# An antibody Fv against an Asp23/Gls24 family protein

The target is an Asp23/Gls24 family envelope stress response protein from Nocardiopsaceae, possibly a single domain of it.

Target sequence: MRGDVASEGRRIADTVSGLPDIEGLSSGSLGTVCTPVPGGRIEGVALRDDSVQVGVVVRLGRPLPEIAADVHDAVLAMVPGRRVHVSIEDVAPDPAGTVTPPVR

Starting Fv, numbered sequentially along each chain: VH: EVQLQESGPSLVKPSQTLSLTCSVTGVSVSILGVNWIRKFPGNKFEYMGYIYSSGSTDYNPSLKSRISFTRDTSKNQFYLKLNSVTTEDTATYYCAIIAQNIWGAGTTVTVSS VL: DVVMTQSPVSLPVSLGDQASISCRSSQSLVNSMGKNDLHWFLQKPGQSPKLLIYKASNRFSGVPDRFSGSGSGTDFTFKISRVEAEDLGVYFCFQWYQKPYTFGGGTKLEIK

Predicted structure:
């Protein structure tokens, strides 16, 4: 693994982690969305020659397709010319919305 | 290289609308979301809100009745409007991509008679 | 709203000293994945703010290892192991846990 790939993977992970609606990154149910680095791996970002895949856990609130599009666009802005794939791996409760009216 | 630069009036009278521009180079605003943040005198920051790459907006509730974010993809700019300003809106205003550590230089707005 | 309380307000130091800044939140910042949604920024004189530490303890890319963050829940600490002249400015904690997102009141790091 070259240091350039590790640095790029870290920058993408940092950017996605700092977006609104993002609880954190996830390597997916099979653990495959990751970037190997010396001494470990970067969770939730898989770098390939022509594409980048990111896996995220999102906060409940906005429509999931809108959140996925925002993540897609944020990553695309960092890697123009590559395809970007976004997987929403889980949904977490919105802390501000923890008081939800009863359904019944 | 992505760069942000705020611009707008340095002086606005109370009750008027403050209009600011965030000019973007290095990436299309059509695929960019930005934060708006202001710093009051005395080193007090307030997070104002976010405009998503989709054009959707999320506002601080304390400002929601007075604020709007928009953008123009042909000019590659984001805009902030803050209605009915008072002297308490005197601040330095920033547009930022916080997660990438990309900030405009800030623009200072004084609200005074 | 989550209230963020920083101390001290002003921190005079000599170059080479260790500096320590406290930030306390009015409620826990631990998210559903066990991460603390707390960031540390520096604003140097005449400059825009810059992110130094994200998620309480992770150094942002390019930040020197003399900067560190620690803590969990409601109590957080930012440290500089050996203060250099370029470190002078105002440090802020910022919570990204619950809207509206809020900043601490700032700590001015200055020369004695």
């Amino acid at each position: 693994m070259r240091g350039d790939v590790a640095s790029e993977g870290r920058r993408i992970a940092d950017t996605v982690s700092g977006l609104p609606d993002i609880e954190g990154l996830s390597s997916g149910s099979l653990g495959t969305v990751c970037t190997p680095v010396p001494g470990g791996r970067i969770e939730g970002v898989a770098l390939r020659d022509d594409s980048v895949q990111v896996g995220v856990v999102v906060r409940l609130g906005r429509p999931l397709p809108e959140i996925a599009a925002d993540v897609h666009d944020a990553v695309l802005a960092m890697v123009p010319g590559r395809r970007v794939h976004v997987s929403i791996e889980d949904v977490a409760p919105d802390p501000a919305g923890t008081v939800t009216p009863p359904v019944r | 290289e992505v760069q942000l630069q705020e611009s707008g009036p340095s002086l606005v009278k109370p009750s008027q609308t403050l209009s600011l521009t965030c000019s973007v180079t290095g990436v299309s605003v059509s695929i960019l979301g930005v934060n708006w943040i202001r710093k009051f005198p005395g080193n007090k920051f307030e997070y104002m809100g976010y405009i998503y790459s989709s054009g959707s907006t999320d506002y601080n509730p304390s400002l929601k009745s007075r604020i709007s974010f928009t953008r123009d993809t042909s000019k590659n700019q984001f805009y902030l409007k803050l209605n009915s300003v008072t002297t308490e809106d005197t601040a330095t205003y920033y547009c930022a991509i916080i997660a990438q550590n990309i900030w405009g230089a800030g623009t200072t707005v004084t609200v005074s008679s | 709203d989550v209230v963020m309380t920083q101390s001290p307000v002003s921190l005079p130091v000599s170059l080479g000293d260790q500096a320590s800044i406290s930030c306390r939140s009015s409620q826990s910042l631990v998210n559903s994945m066990g991460k603390n949604d707390l960031h540390w920024f520096l604003q140097k004189p005449g400059q825009s703010p810059k992110l130094l530490i994200y998620k309480a303890s992770n150094r942002f890319s390019g930040v020197p290892d003399r900067f560190s963050g620690s803590g969990s829940g409601t109590d957080f600490t930012f440290k500089i192991s050996r203060v250099e002249a370029e470190d002078l400015g105002v440090y802020f904690c910022f919570q990204w846990y619950q809207k509206p997102y809020t900043f601490g009141g700032g700590t001015k790091l200055e020369i004695k």

All structures and outcomes here are computed predictions, and none has been tested experimentally.

## The heavy-chain loops and the target's helices

The first mutant swaps heavy-chain Gln100 to Met in CDR-H3 and is predicted to be tolerated, with no clear gain. Gln100 rests against the target's Thr15 and Met78, which Met only grazes. Nearby contacts reshuffle: heavy-chain Leu32 gains the target's Ala74, while heavy-chain Val27 and Ile31 lose its Ala77. The starting Fv remains the working design.

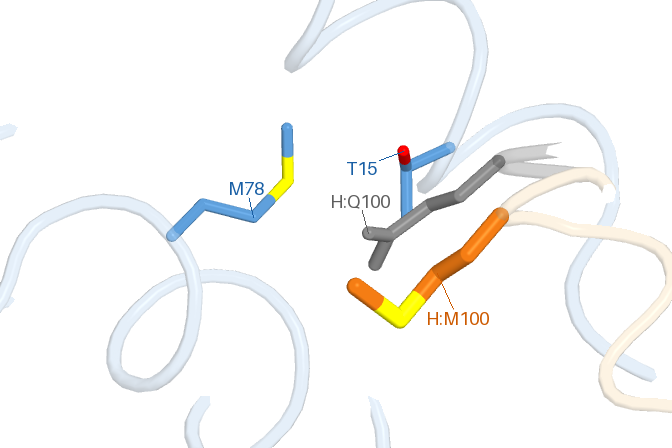
Heavy-chain Gln100 to Met beside target Thr15 and Met78, with the old side chain gray, the new one orange and the target's residues blue. Throughout, dashed lines are the polar contacts of just the one model drawn; only those that persist from model to model count as bonds in the text.

Combining heavy-chain Ile31 to Val, heavy-chain Tyr50 to Val and light-chain Asp37 to Lys is expected to reduce affinity. In CDR-H1, Ile31 spans the target's Asp73, Leu76 and Ala77, whereas the shorter Val reaches only Asp73. Val50 loses the ring's contact with target Pro20. Lys37 trades a salt bridge with target Arg59 for a hydrogen bond to the backbone of target Ile22. Any of these losses could contribute.

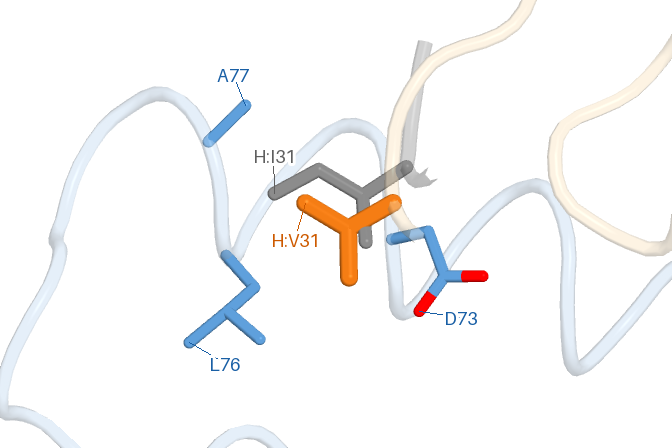
Heavy-chain Ile31 to Val, with target Asp73, Leu76 and Ala77.

## The light-chain loops

Three light-chain swaps, Ser32 to Asp, Ser61 to Tyr and Tyr97 to Thr, are together predicted to weaken binding severely. The mutant has no reliable placement on the target, so only the old contacts can guide us. Ser32 in CDR-L1 hydrogen-bonds to target Glu23, which Asp might repel. Ser61 lies at the fringe near target Arg11 and Asp14, and Tyr97 covers target Pro95.

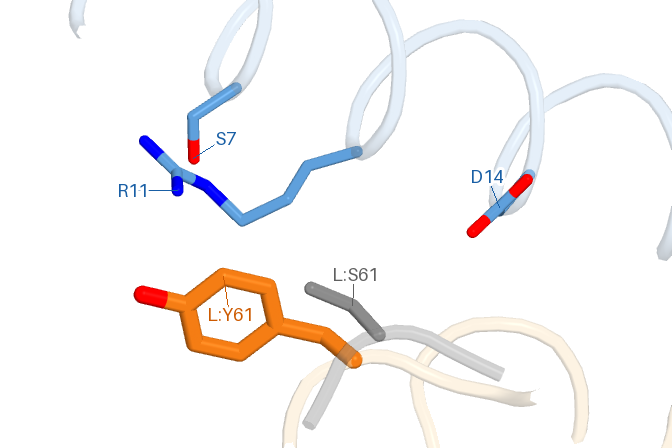
Light-chain Ser61 to Tyr, overlaid on the earlier pose, with target Ser7, Arg11 and Asp14.

On its own, light-chain Trp96 to Thr is predicted to be highly damaging. This CDR-L3 tryptophan lies across the target's Gly18, Leu19 and Pro20, and its backbone hydrogen-bonds to target Arg59. With Thr, the complex cannot be modelled with confidence. Thr could still offer the backbone bond, so the broad indole ring is probably what is missed.

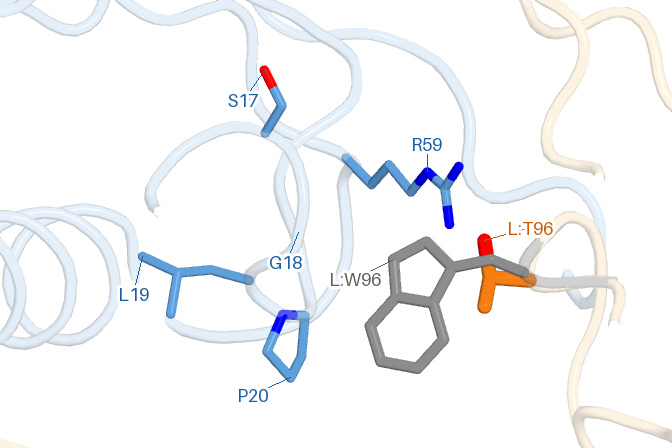
Light-chain Trp96 to Thr, overlaid on the earlier pose, with target Gly18, Leu19, Pro20 and Arg59.

## CDR-H2 and the surrounding loops

A mutant with heavy-chain Tyr52 to Glu, Ser56 to Asp and Gln100 to Leu is expected to reduce affinity sharply. Tyr52 normally touches the target's Pro20, Arg62 and Asp70 and hydrogen-bonds to its Asp21, while Ser56 skims its Arg62 and Glu66. No dependable binding mode emerges. Removing the ring and adding negative charges to an acidic neighbourhood is a plausible cause, though Leu100 may share in it.

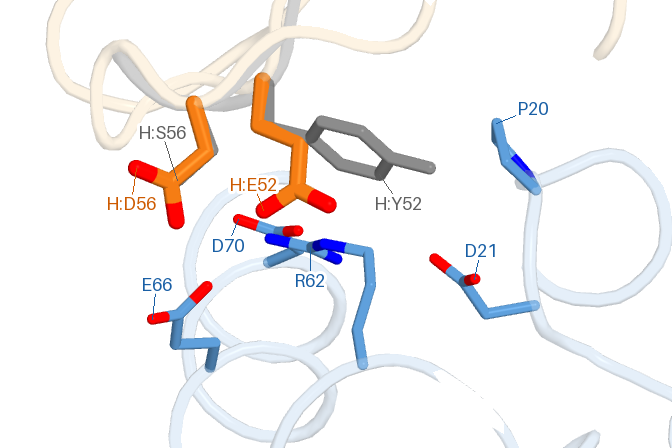
Heavy-chain Tyr52 to Glu and Ser56 to Asp, overlaid on the earlier pose, with target Pro20, Asp21, Arg62, Glu66 and Asp70.

Heavy-chain Ser30 to Val, light-chain Ser32 to Leu and light-chain Gln98 to Glu are jointly predicted to weaken binding greatly, leaving the Fv's position uncertain. Ser30 only brushes target Asp73. Leu32, however, lacks the hydroxyl that bonds to target Glu23, and Glu98 puts a charge where Gln meets target Pro95, next to the acidic Asp94.

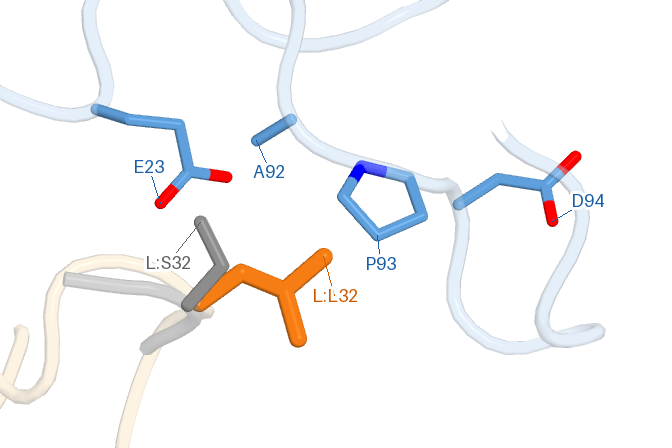
Light-chain Ser32 to Leu, with target Glu23, Ala92, Pro93 and Asp94.

The next mutant, with heavy-chain Tyr50 to Gln, heavy-chain Ser53 to Ala and light-chain Tyr97 to Arg, is predicted to be very damaging. It removes the rings that cover the target's Pro20 and Pro95, along with the Ser53 hydroxyl that bonds to its Asp70 and Asp73. Prolines pair well with aromatic rings, but without a trustworthy model the losses cannot be weighed separately.

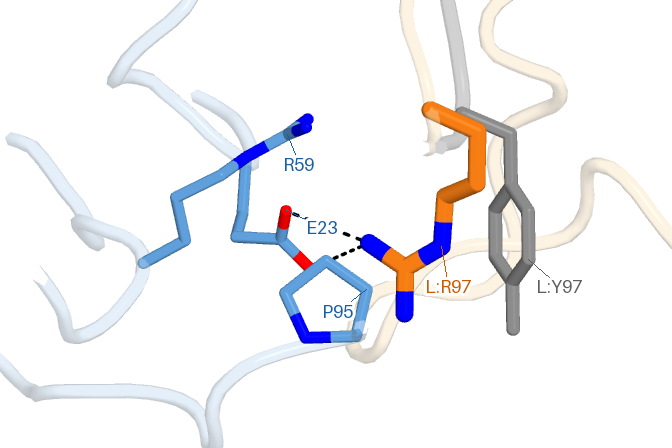
Light-chain Tyr97 to Arg, with target Glu23, Arg59 and Pro95.

Heavy-chain Ser53 to Lys, made alone, is expected to reduce affinity drastically. Lys looks like a natural partner for the target's helical Asp70 and Asp73, yet the mutant finds no convincing orientation. With these neighbouring residues, the long side chain may be unable to replace serine's short hydrogen bonds. The contacts do not settle the cause.

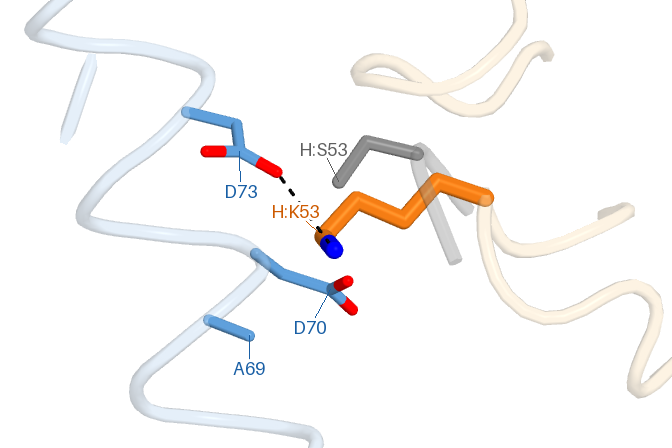
Heavy-chain Ser53 to Lys, with target Ala69, Asp70 and Asp73.

A large weakening of binding is predicted for heavy-chain Tyr50 to Arg and Tyr52 to Asn, combined with light-chain Lys99 to Ser. Both tyrosines lean on target Pro20, and neither replacement offers an aromatic face. Lys99 only glances off target Asp21, so the lost rings seem the likelier reason that no clear complex forms.

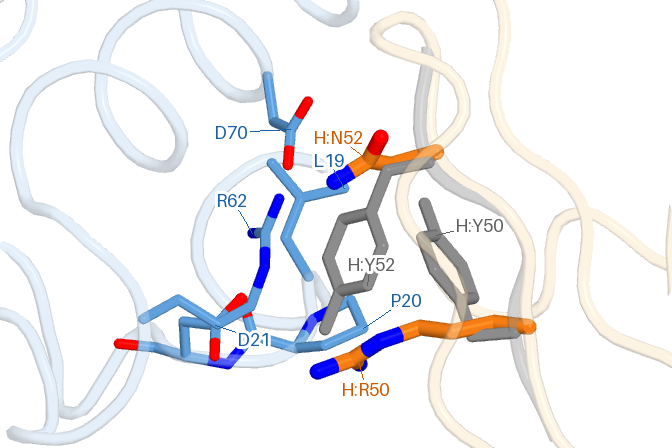
Heavy-chain Tyr52 to Asn and Tyr50 to Arg, overlaid on the earlier pose, with target Pro20, Asp21, Arg62 and Asp70.

## The rim and the aromatic centre

Light-chain Tyr97 to Gly is predicted to weaken binding. The contact with target Pro95 disappears, Gly makes no lasting contact in its place, and the Fv shifts on the target. The ring probably helps hold CDR-L3 against this target loop, although glycine's flexibility may also matter.

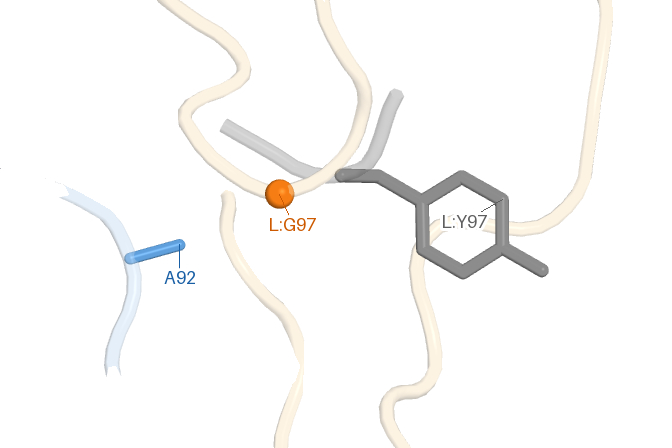
Light-chain Tyr97 to Gly, with the old binder overlaid on the new pose and target Ala92 drawn.

Together, heavy-chain Ser30 to Gly, heavy-chain Ser56 to Arg and light-chain Asn31 to Thr are predicted to be severely damaging. The serines are peripheral, but Asn31 rests on target Glu23 and hydrogen-bonds to its backbone. Thr may be too short to do so, and Arg56 would lie near the like-charged target Arg62. The modelled complex is too uncertain to confirm either idea.

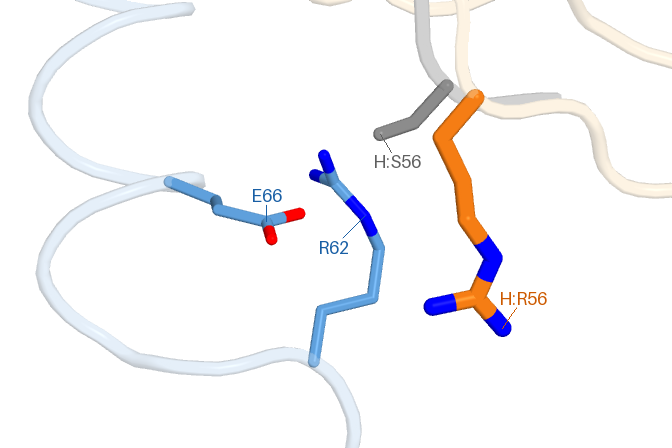
Heavy-chain Ser56 to Arg, overlaid on the earlier pose, with target Arg62 and Glu66.

Swapping heavy-chain Ile31 to Phe is expected to reduce affinity. Phe keeps the target's Asp73 and Leu76 but loses its Ala77. Heavy-chain Ser53 gains a backbone hydrogen bond to target Asp70, while heavy-chain Gln100 loses target Met78. The rigid ring may fit this helix surface less well than an aliphatic side chain.

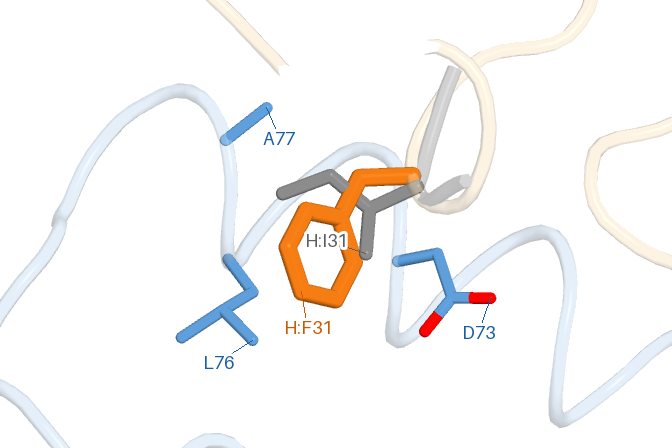
Heavy-chain Ile31 to Phe, with target Asp73, Leu76 and Ala77.

Heavy-chain Tyr50 to Leu, heavy-chain Ser56 to Tyr and light-chain Trp96 to Tyr are predicted to weaken binding markedly, and no reliable arrangement results. Tyr50 and Trp96 both meet target Pro20, so shrinking them together may leave that loop poorly covered. The added bulk at position 56 could also contribute.

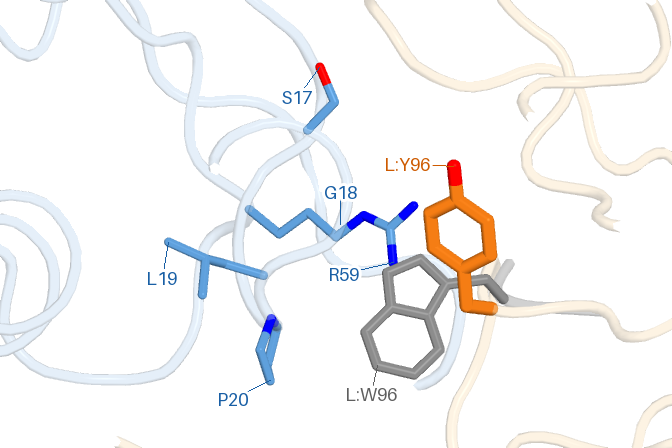
Light-chain Trp96 to Tyr, overlaid on the earlier pose, with target Gly18, Leu19, Pro20 and Arg59.

Heavy-chain Ser30 to Thr is predicted to be damaging. Both residues only skim target Asp73, but neighbouring heavy-chain Ile31 loses target Leu76. The extra methyl group may nudge CDR-H1, though the contacts explain little here.

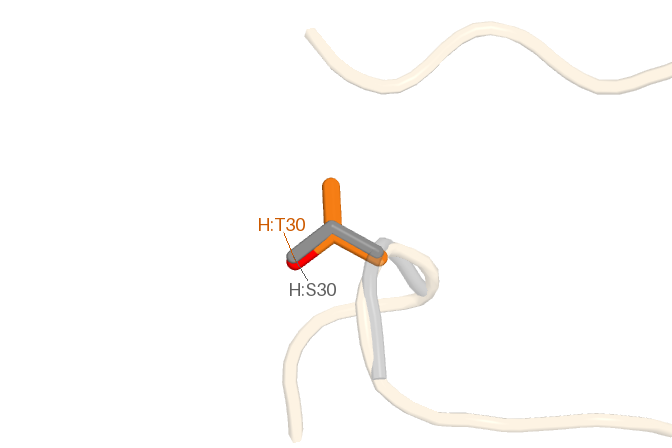
Heavy-chain Ser30 to Thr, with no target residue close enough to be drawn.

With heavy-chain Tyr52 to Phe, light-chain Ser32 to Pro and light-chain Ser61 to Thr, affinity is expected to fall steeply. Phe lacks the hydroxyl for bonding to target Asp21. Pro has neither a hydroxyl nor a backbone NH to offer target Glu23. These losses could explain why the Fv has no well-defined placement, but no swap is isolated.

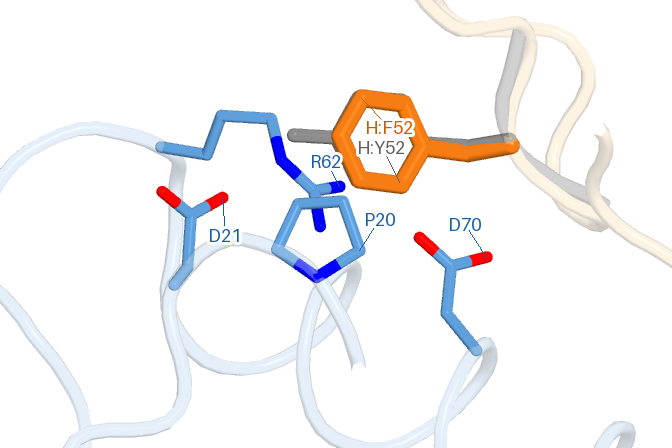
Heavy-chain Tyr52 to Phe, with target Pro20, Asp21, Arg62 and Asp70.

## Around the target's Asp73 and Asp94

The combination of heavy-chain Ile31 to Leu, Ser53 to Lys and Gln100 to Met is predicted to strengthen binding. Lys53 gives up serine's hydrogen bonds but lies along the target's Ala69, Asp70 and Asp73, forming a salt bridge with Asp73. Leu31 keeps only Asp73, and Met100 settles against target Thr15 and Met78. Heavy-chain Leu32 gains target Ala74, while light-chain Trp96 loses target Pro20.

Alone, Lys53 is predicted to be highly damaging and Met100 neutral, and Leu31 is never tried by itself. Perhaps its partners let the lysine fit, but the gain belongs to the set. All three swaps enter the working design.

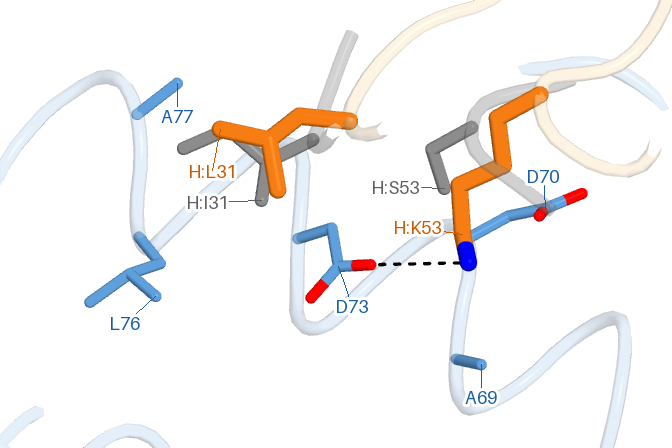
Heavy-chain Ser53 to Lys and Ile31 to Leu, with target Ala69, Asp70, Asp73, Leu76 and Ala77.

On this background, light-chain Lys99 to Arg is expected to enhance affinity. Lys99 has no persistent partner, whereas Arg forms a salt bridge with target Asp94. The charge is unchanged, so the longer reach and forked guanidinium group probably make the difference. Arg99 joins the working design.

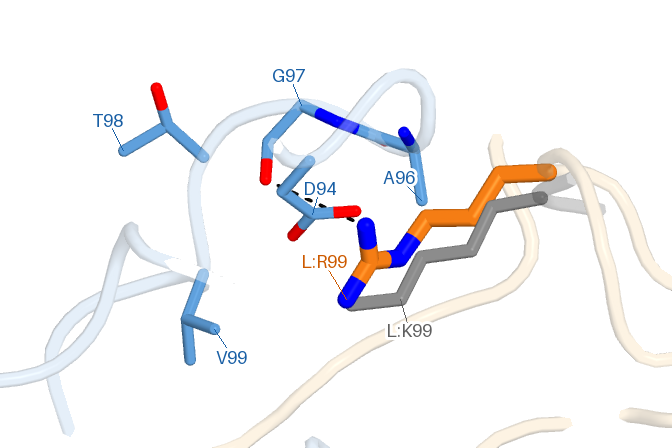
Light-chain Lys99 to Arg, with target Asp94, Ala96, Gly97 and Val99.

Heavy-chain Leu31 to Asn, heavy-chain Ser56 to Tyr and light-chain Arg99 to Lys are predicted to weaken binding. Asn31 only grazes target Asp73, and Tyr56 exchanges the target's Pro102 for its Arg62 and Pro101. Heavy-chain Met100 loses target Thr15. The salt bridge to target Asp94 also vanishes, in line with the previous mutant, so the working design keeps Arg99.

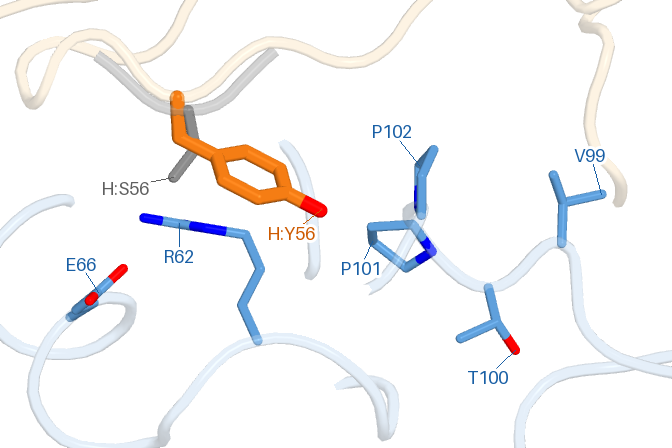
Heavy-chain Ser56 to Tyr, with target Arg62, Glu66, Pro101 and Pro102.

## The whole interface

The best design carries heavy-chain Ile31 to Leu, Ser53 to Lys and Gln100 to Met, plus light-chain Lys99 to Arg. Its interface is confidently modelled, and it is predicted to bind far better than the starting Fv.

Final sequence: VH: EVQLQESGPSLVKPSQTLSLTCSVTGVSVSLLGVNWIRKFPGNKFEYMGYIYKSGSTDYNPSLKSRISFTRDTSKNQFYLKLNSVTTEDTATYYCAIIAMNIWGAGTTVTVSS VL: DVVMTQSPVSLPVSLGDQASISCRSSQSLVNSMGKNDLHWFLQKPGQSPKLLIYKASNRFSGVPDRFSGSGSGTDFTFKISRVEAEDLGVYFCFQWYQRPYTFGGGTKLEIK

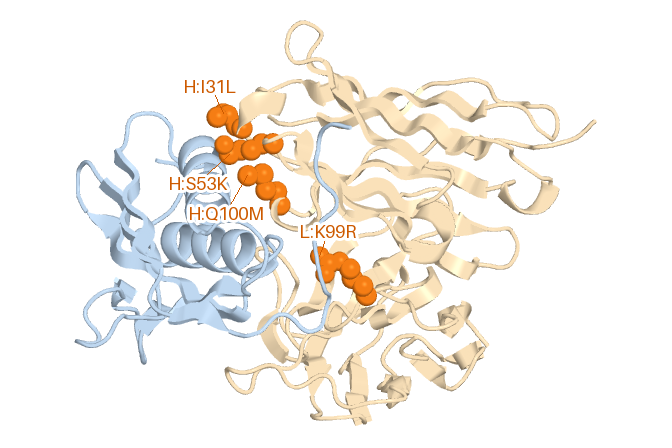
The final complex, with the target pale blue, the binder pale orange and the side chains that differ from the start as orange spheres.

The predictions favor aromatic rings against the target's loops: heavy-chain Tyr50 and Tyr52 at Pro20, and light-chain Tyr97 at Pro95. They also favor light-chain Trp96, whose backbone bonds to target Arg59. At the target's strands, they suggest keeping light-chain Asn31 and Ser32 as small polar partners for Glu23, and light-chain Asp37 opposite Arg59. Of these positions, only 96 and 97 are tested singly.

Positive charge is favored where it can reach an aspartate: light-chain Arg99 at target Asp94, and heavy-chain Lys53 at target Asp73 when accompanied by Leu31 and Met100, which add aliphatic contact with the helices. The predictions argue against Lys53 alone, Phe at heavy-chain position 31, Thr at heavy-chain position 30, and replacing the contacting rings with small side chains. More tentatively, they discourage new acidic residues facing the target's Asp21, Glu23 and Asp70.